# Nanobody variants against RsfS

The target is the ribosomal silencing factor RsfS from Clostridia.

Target sequence: MIFEPRALVKVAVNAAEGKKATDITVLDIRKLSIIADYFVICSGRSSVHVQAVAREIMEAVEKETALQPRREGMREGRWVLLDYGDVVVHVFQEPERQFYNLERLWGDAPVVGMPVNL

Starting nanobody, numbered sequentially along the chain: QVQLQESGGGLVQAGGSLRLSCTTSGFTIKFYVLSWFRQAPGEEREFVGEINGNTGSTRYADSVKGRFTISRDNAKNTFYLQMNSLKTEDTAVYYCARPPLWIPPTGLEDYGPWGQGTQVTVSS

Modelled complex:
């Protein structure tokens, strides 16, 4: 089943807000990379809170779309990735978010010059 | 092709200093986190520290904090490890590597490609 990526972003953002994630940011990366259409980036206050936010997003997306993500980092709860293909959700603890700073890395990347060797 | 090449290793006395370089090609370091690891004989590779190529922000393993400094030169596509106050336990092969651009690195298998390594030997 194909689900419209911006609708998926809205579901994820609403779930993150409902679980009190902070600094929810959506990046449109369609012109920068073929990896995804959007990144949704948000913060939790602790590993437990990051995990809870990630679970809430997964539950909300499954309820609306029946989609399951590939997930990484759930055990550690420092940076959880939920990969839905066209939409990738990142739930960070703040120190990890500030260090990796995906918002600037992807915001500064040239449209054609994205590192194609992943 | 993505390539990383370490250089600058050698023999140095305890308390001394050494600067390692990681010269890269096939990617632009500005867009990556860039990492240093080391491996003593019979040990697994251990994290030393890393730099965000875009912002210049750094973080370090506890065993090297205050003694090691990572920097980069985006124009030369090169990043560096300045090692001061060296101890005999810093003896290892040092490697540079990068994690994936957008995926959490949760183990050594997530890093790569690896450089060939450069030997650092600290004598007392």
């Amino acid at each position: 089943m194909i689900f419209e990526p911006r609708a998926l972003v809205k579901v994820a953002v609403n779930a993150a807000e409902g679980k009190k994630a902070t600094d929810i940011t959506v990046l449109d990366i369609r012109k920068l990379s073929i990896i995804a259409d959007y990144f949704v980036i948000c913060s939790g206050r602790s590993s437990v809170h990051v995990q809870a936010v990630a679970r809430e997003i997964m539950e909300a997306v499954e309820k609306e779309t029946a989609l399951q993500p590939r997930r990484e980092g759930m055990r550690e709860g420092r940076w959880v990735l939920l990969d839905y293909g066209d939409v990738v959700v990142h739930v960070f603890q703040e120190p990890e978010r500030q260090f990796y700073n995906l918002e600037r890395l992807w915001g500064d990347a040239p449209v054609v010059g994205m590192p194609v060797n992943l | 092709q993505v390539q990383l090449q370490e250089s600058g290793g050698g023999l140095v006395q305890a308390g001394g200093s050494l600067r390692l370089s990681c010269t890269t090609s096939g990617f632009t370091i500005k867009f990556y986190v860039l990492s240093w690891f080391r491996q003593a004989p019979g040990e697994e590779r251990e994290f030393v520290g890393e730099i965000n190529g875009n912002t210049g922000s750094t973080r370090y393993a506890d065993s090297v904090k205050g003694r090691f400094t990572i920097s980069r030169d985006n124009a030369k596509n090169t990043f560096y490890l300045q090692m001061n106050s060296l101890k005999t336990e810093d003896t290892a092969v040092y490697y540079c590597a990068r994690p994936p651009l957008w995926i959490p690195p949760t183990g050594l298998e997530d890093y790569g490609p690896w450089g060939q390594g450069t030997q650092v030997t600290v004598s007392s």

All structures and binding effects described here were computed, and experiments would be needed to confirm them.

## CDR2 and the neighboring loops

The first mutant, E50->Y + R98->N, was predicted to be strongly deleterious. In the starting nanobody, E50 in CDR2 lay against the target's F99, while R98 in CDR3 had no consistent partner on RsfS. The mutant could not be placed reliably on the target, so neither swap could be singled out. The starting sequence remained the working design.

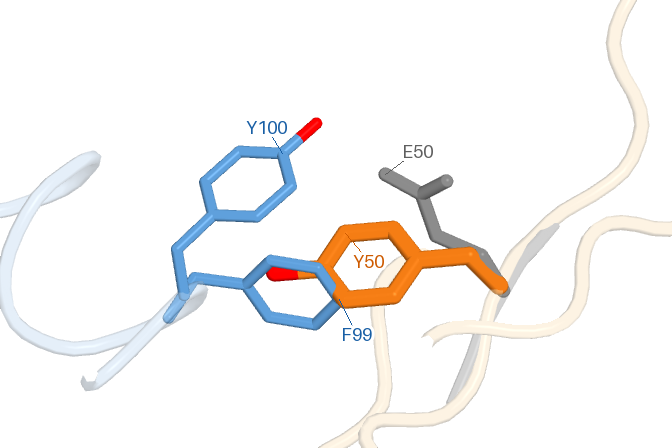
E50->Y overlaid on the earlier pose near target F99 and Y100, with the old side chain gray, the new one orange and target residues blue. In every panel, a dashed line is a polar contact in that particular model; the description keeps to bonds found in a majority of the models.

S57->A + D110->Y was predicted to be beneficial and became the working design. In CDR2, alanine kept serine's contact with target F99. In CDR3, D110 had made no lasting contact, whereas tyrosine rested against target E72 and hydrogen-bonded to it. A long, neutral hydrogen-bond donor plausibly suited that glutamate better than another acid did, although the pairing left each swap's share open.

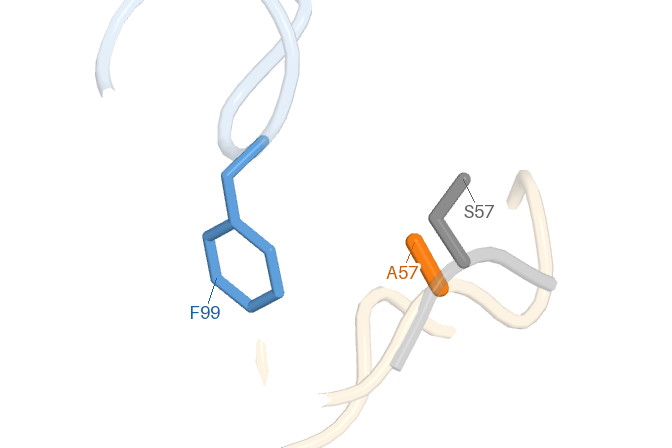
S57->A beside target F99.

Next came Y32->N + N54->S, which was predicted to be beneficial and was carried forward. CDR1 position 32 only grazed target L105 with either side chain. In CDR2, N54 had skimmed target R104 and L105; serine settled against R104, and the binder's T55 gained contact with target N101. The smaller residue may have let the loop sit closer, but neither swap was tested alone.

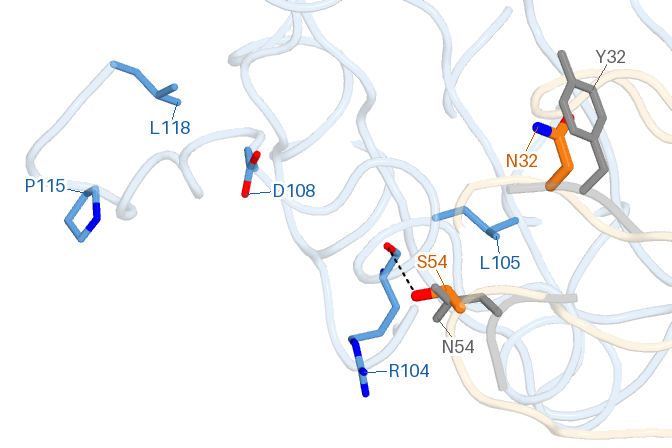
Y32->N and N54->S with target R104, L105, D108, P115 and L118.

For N32->W + R59->V, the prediction was strongly deleterious. N32 had been marginal, but R59 in CDR2 had formed a salt bridge with target E96, leaned on F99 and Y100, and hydrogen-bonded to Y100. Valine's side chain could supply neither polar interaction. That loss was a likely cause, though no dependable pose emerged and the bulky tryptophan may also have contributed.

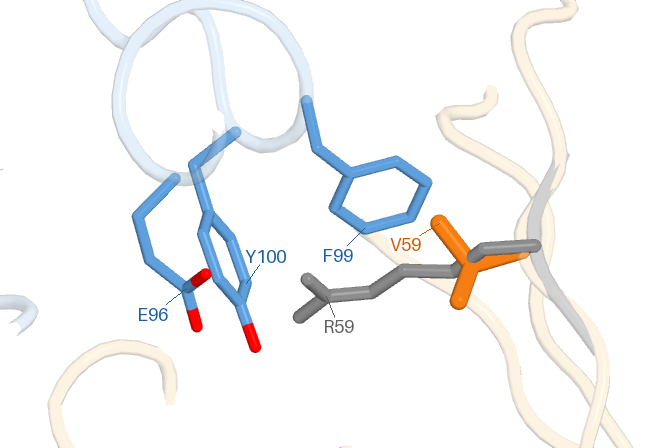
R59->V overlaid on the earlier pose, with target E96, F99 and Y100.

## Along the target from E96 to W106

The single swap L101->R was predicted to be strongly beneficial, and it joined the working design. Leucine at this CDR3 position had rested on target W106. Arginine preserved that contact and added hydrogen bonds, to the backbone of target L105 and through its own backbone to W106. Its long aliphatic stem probably stood in for leucine while its polar head offered bonding that leucine lacked.

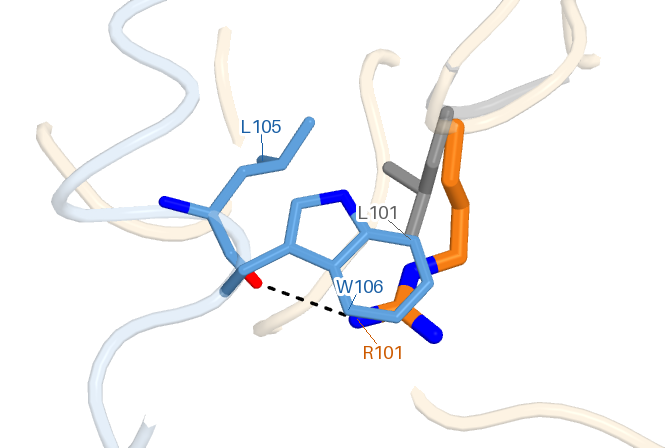
L101->R beside target L105 and W106.

R59->Y + I103->T was predicted to be strongly deleterious. Tyrosine still met target F99, but the salt bridge to E96 and the hydrogen bond to Y100 were gone. In CDR3, threonine retained isoleucine's contact with target L81. The visible losses therefore pointed toward position 59, without excluding a cost from putting a polar side chain against leucine.

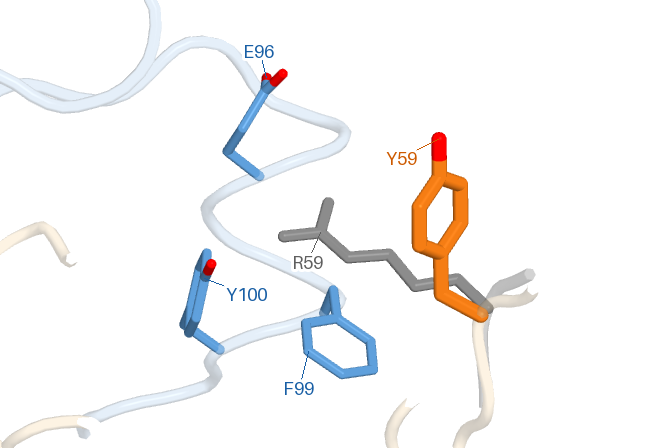
R59->Y with target E96, F99 and Y100.

Combining S54->L + Y110->D gave a strongly deleterious prediction. Leucine touched target R104 and L105 as serine had, while aspartate gave up the hydrogen bond to target E72. The binder's T55 also lost target N101, and its R101 lost the backbone hydrogen bond to target W106. Extra bulk in CDR2 and an acid near E72 could each have disturbed the fit.

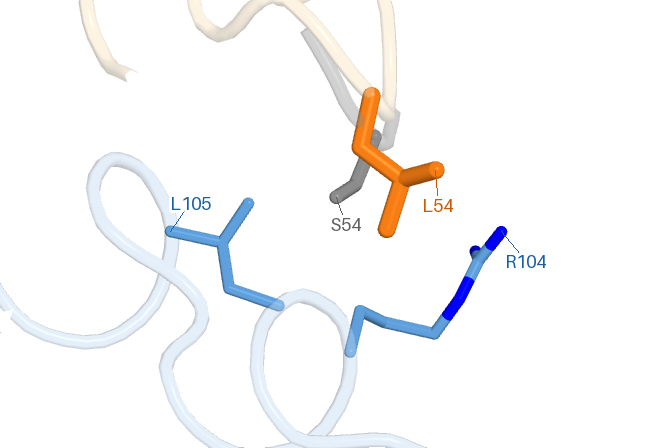
S54->L beside target R104 and L105.

## The target's strands and the F99 helix

P104->E was predicted to be strongly deleterious. This CDR3 proline had nestled against E72, W79 and L81 on the target's strands, and the mutant yielded no trustworthy pose. Glutamate would bring negative charge to a largely hydrophobic patch already bordered by an acid. Removing proline's ring may also have loosened the loop.

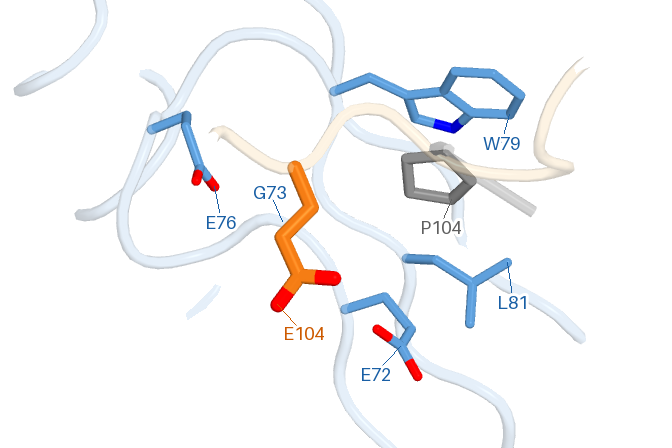
P104->E overlaid on the earlier pose, with target E72, G73, E76, W79 and L81.

In CDR2, T58->R was predicted to be neutral and was not retained. Threonine and arginine both made only glancing contact with target F99. The position apparently lay far enough out of the interface to accept a much longer, charged side chain.

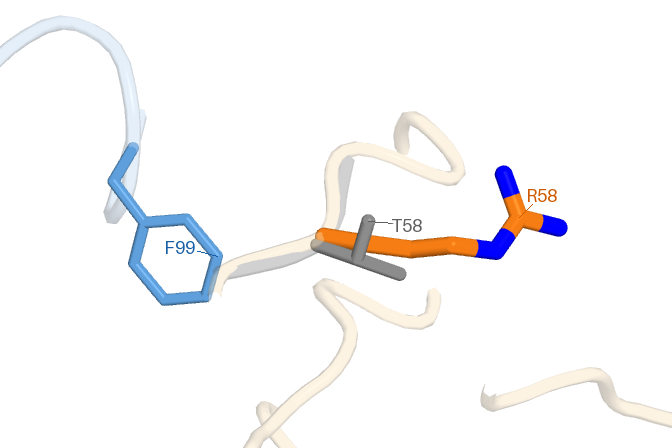
T58->R near target F99.

One residue along, R59->L was predicted to be strongly deleterious. Leucine maintained contact with target F99 but lost the salt bridge to E96 and the hydrogen bond to Y100. The binder's E50 picked up a hydrogen bond to Y100, and its S54 slipped off target L105. As a lone swap, this was the clearest sign that hydrophobic contact could not replace arginine's charged head.

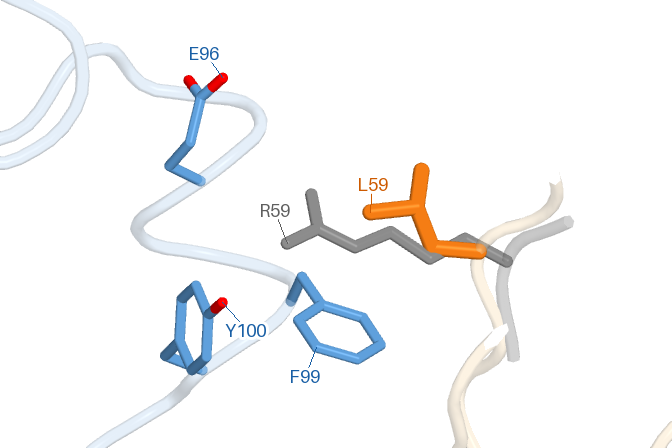
R59->L with target E96, F99 and Y100.

The mutant F31->L + E50->V was predicted to be strongly deleterious. Direct contacts did not explain it: CDR1 position 31 still brushed target L105, and position 50 still met target F99.

Elsewhere, binder residues V33 and S54 lost target F99 and R104, respectively, and binder N52 lost its hydrogen bond to the backbone of target Y100. Binder R59 gained a hydrogen bond to the backbone of target P95, while binder R101 and Y110 gained packing against target L105 and R70, respectively. The pattern suggested a shift into a poorer fit, attributable to either swap or both.

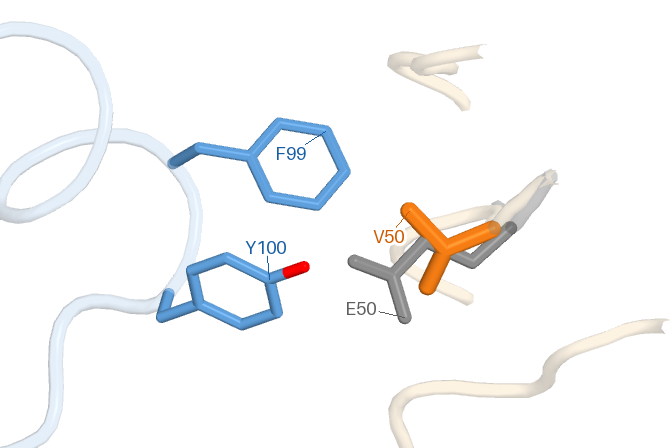
E50->V near target F99 and Y100, with the old binder overlaid on the new pose.

With S54->G + P104->V, the predicted effect was strongly deleterious. Serine had contacted target R104 and L105, and proline target E72, W79 and L81; their replacements could not be located with confidence. Valine was hydrophobic like proline, so the result hinted that ring shape mattered, although glycine might equally have made CDR2 too flexible.

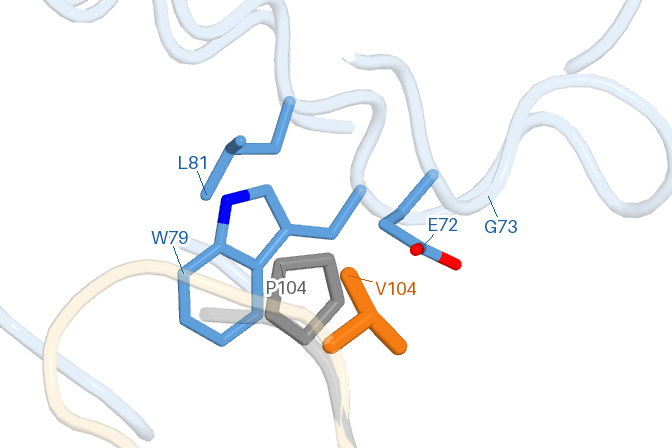
P104->V with target E72, G73, W79 and L81.

## CDR3 between the target's W106 and E72

R101->G was predicted to be deleterious. Glycine lost arginine's hydrogen bonds and close packing, leaving only faint contact with target W79, L102, L105 and W106. The binder's S54 and W102 also parted from target L105 and D83, respectively. A long side chain here seemed to help seat the surrounding interface.

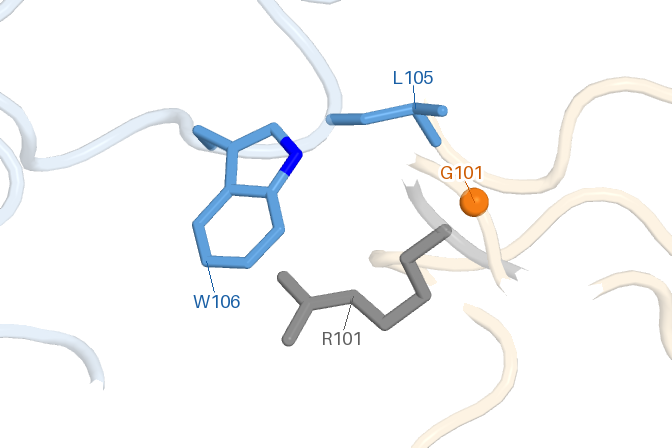
R101->G beside target L105 and W106.

The prediction for W102->F + Y110->L was strongly deleterious. Tryptophan had spanned target I35, F39, L81, D83, V88 and W106. Phenylalanine kept I35, F39 and W106 and gained L102, but no longer reached the others. Leucine at 110 lost the hydrogen bond to target E72.

The binder's R101 also lost its hold on target W106, and its S54 left target L105, while binder F31 gained target G107. The smaller ring probably underfilled this mostly hydrophobic pocket, but its cost could not be separated from that of losing the tyrosine.

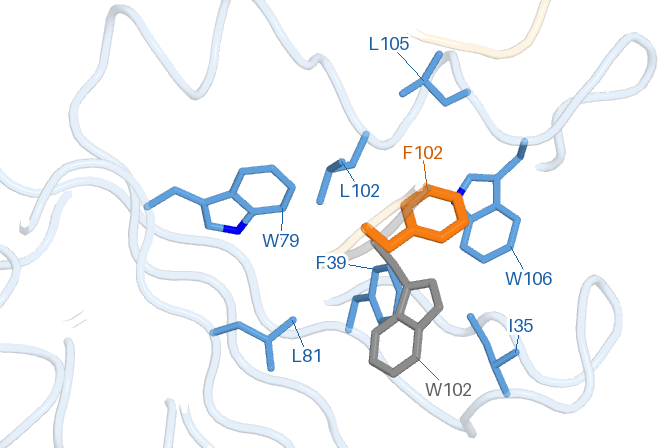
W102->F among target I35, F39, W79, L81, L102, L105 and W106.

On its own, Y110->D was predicted to be deleterious. The hydrogen bond to target E72 disappeared, as did the contact between binder P105 and target W79. This reversal isolated a predicted advantage for tyrosine. The penalty was also milder than for S54->L + Y110->D, implying that leucine at 54 had added a cost there.

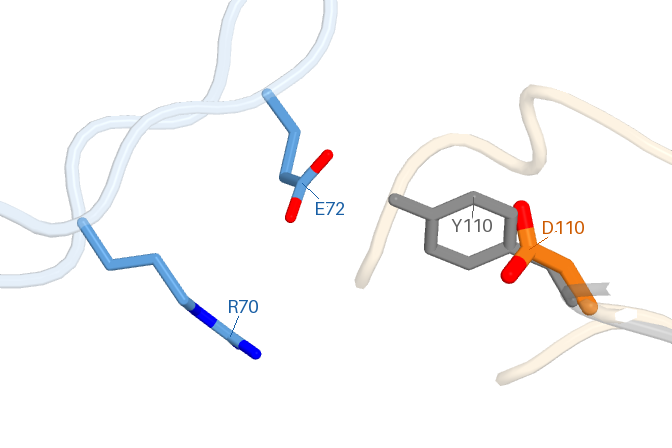
Y110->D near target R70 and E72.

## The whole interface

The best design carried Y32->N + N54->S + S57->A + L101->R + D110->Y. Together these swaps were predicted to be strongly beneficial relative to the start, and the interface was modelled with confidence.

Final nanobody: QVQLQESGGGLVQAGGSLRLSCTTSGFTIKFNVLSWFRQAPGEEREFVGEINGSTGATRYADSVKGRFTISRDNAKNTFYLQMNSLKTEDTAVYYCARPPRWIPPTGLEYYGPWGQGTQVTVSS

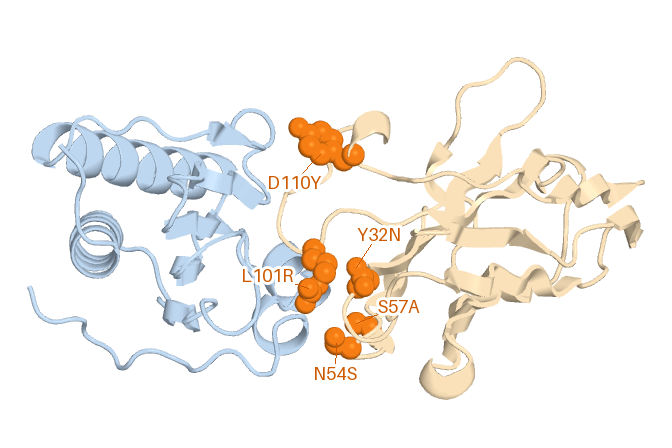
The final complex, with the target pale blue, the binder pale orange and side chains that differ from the start as orange spheres.

In CDR2, the predictions favored arginine at 59, pairing with target E96 and hydrogen-bonding to Y100. Binder V33, E50, N52 and A57 surrounded target F99, and a small serine at 54 appeared to suit target R104 and L105. In CDR3, they favored arginine at 101 for packing and hydrogen bonds at target L105 and W106, proline at 104 against the strands, and tyrosine at 110 to reach target E72. Tryptophan at 102 appeared to fill the hydrophobic pocket, though it was changed only in a paired swap.

The predictions argued against acids at binder positions 104 and 110, glycine at 101, and hydrophobic or aromatic replacements at 59. Changing E50 also looked risky, on the weaker evidence of paired swaps.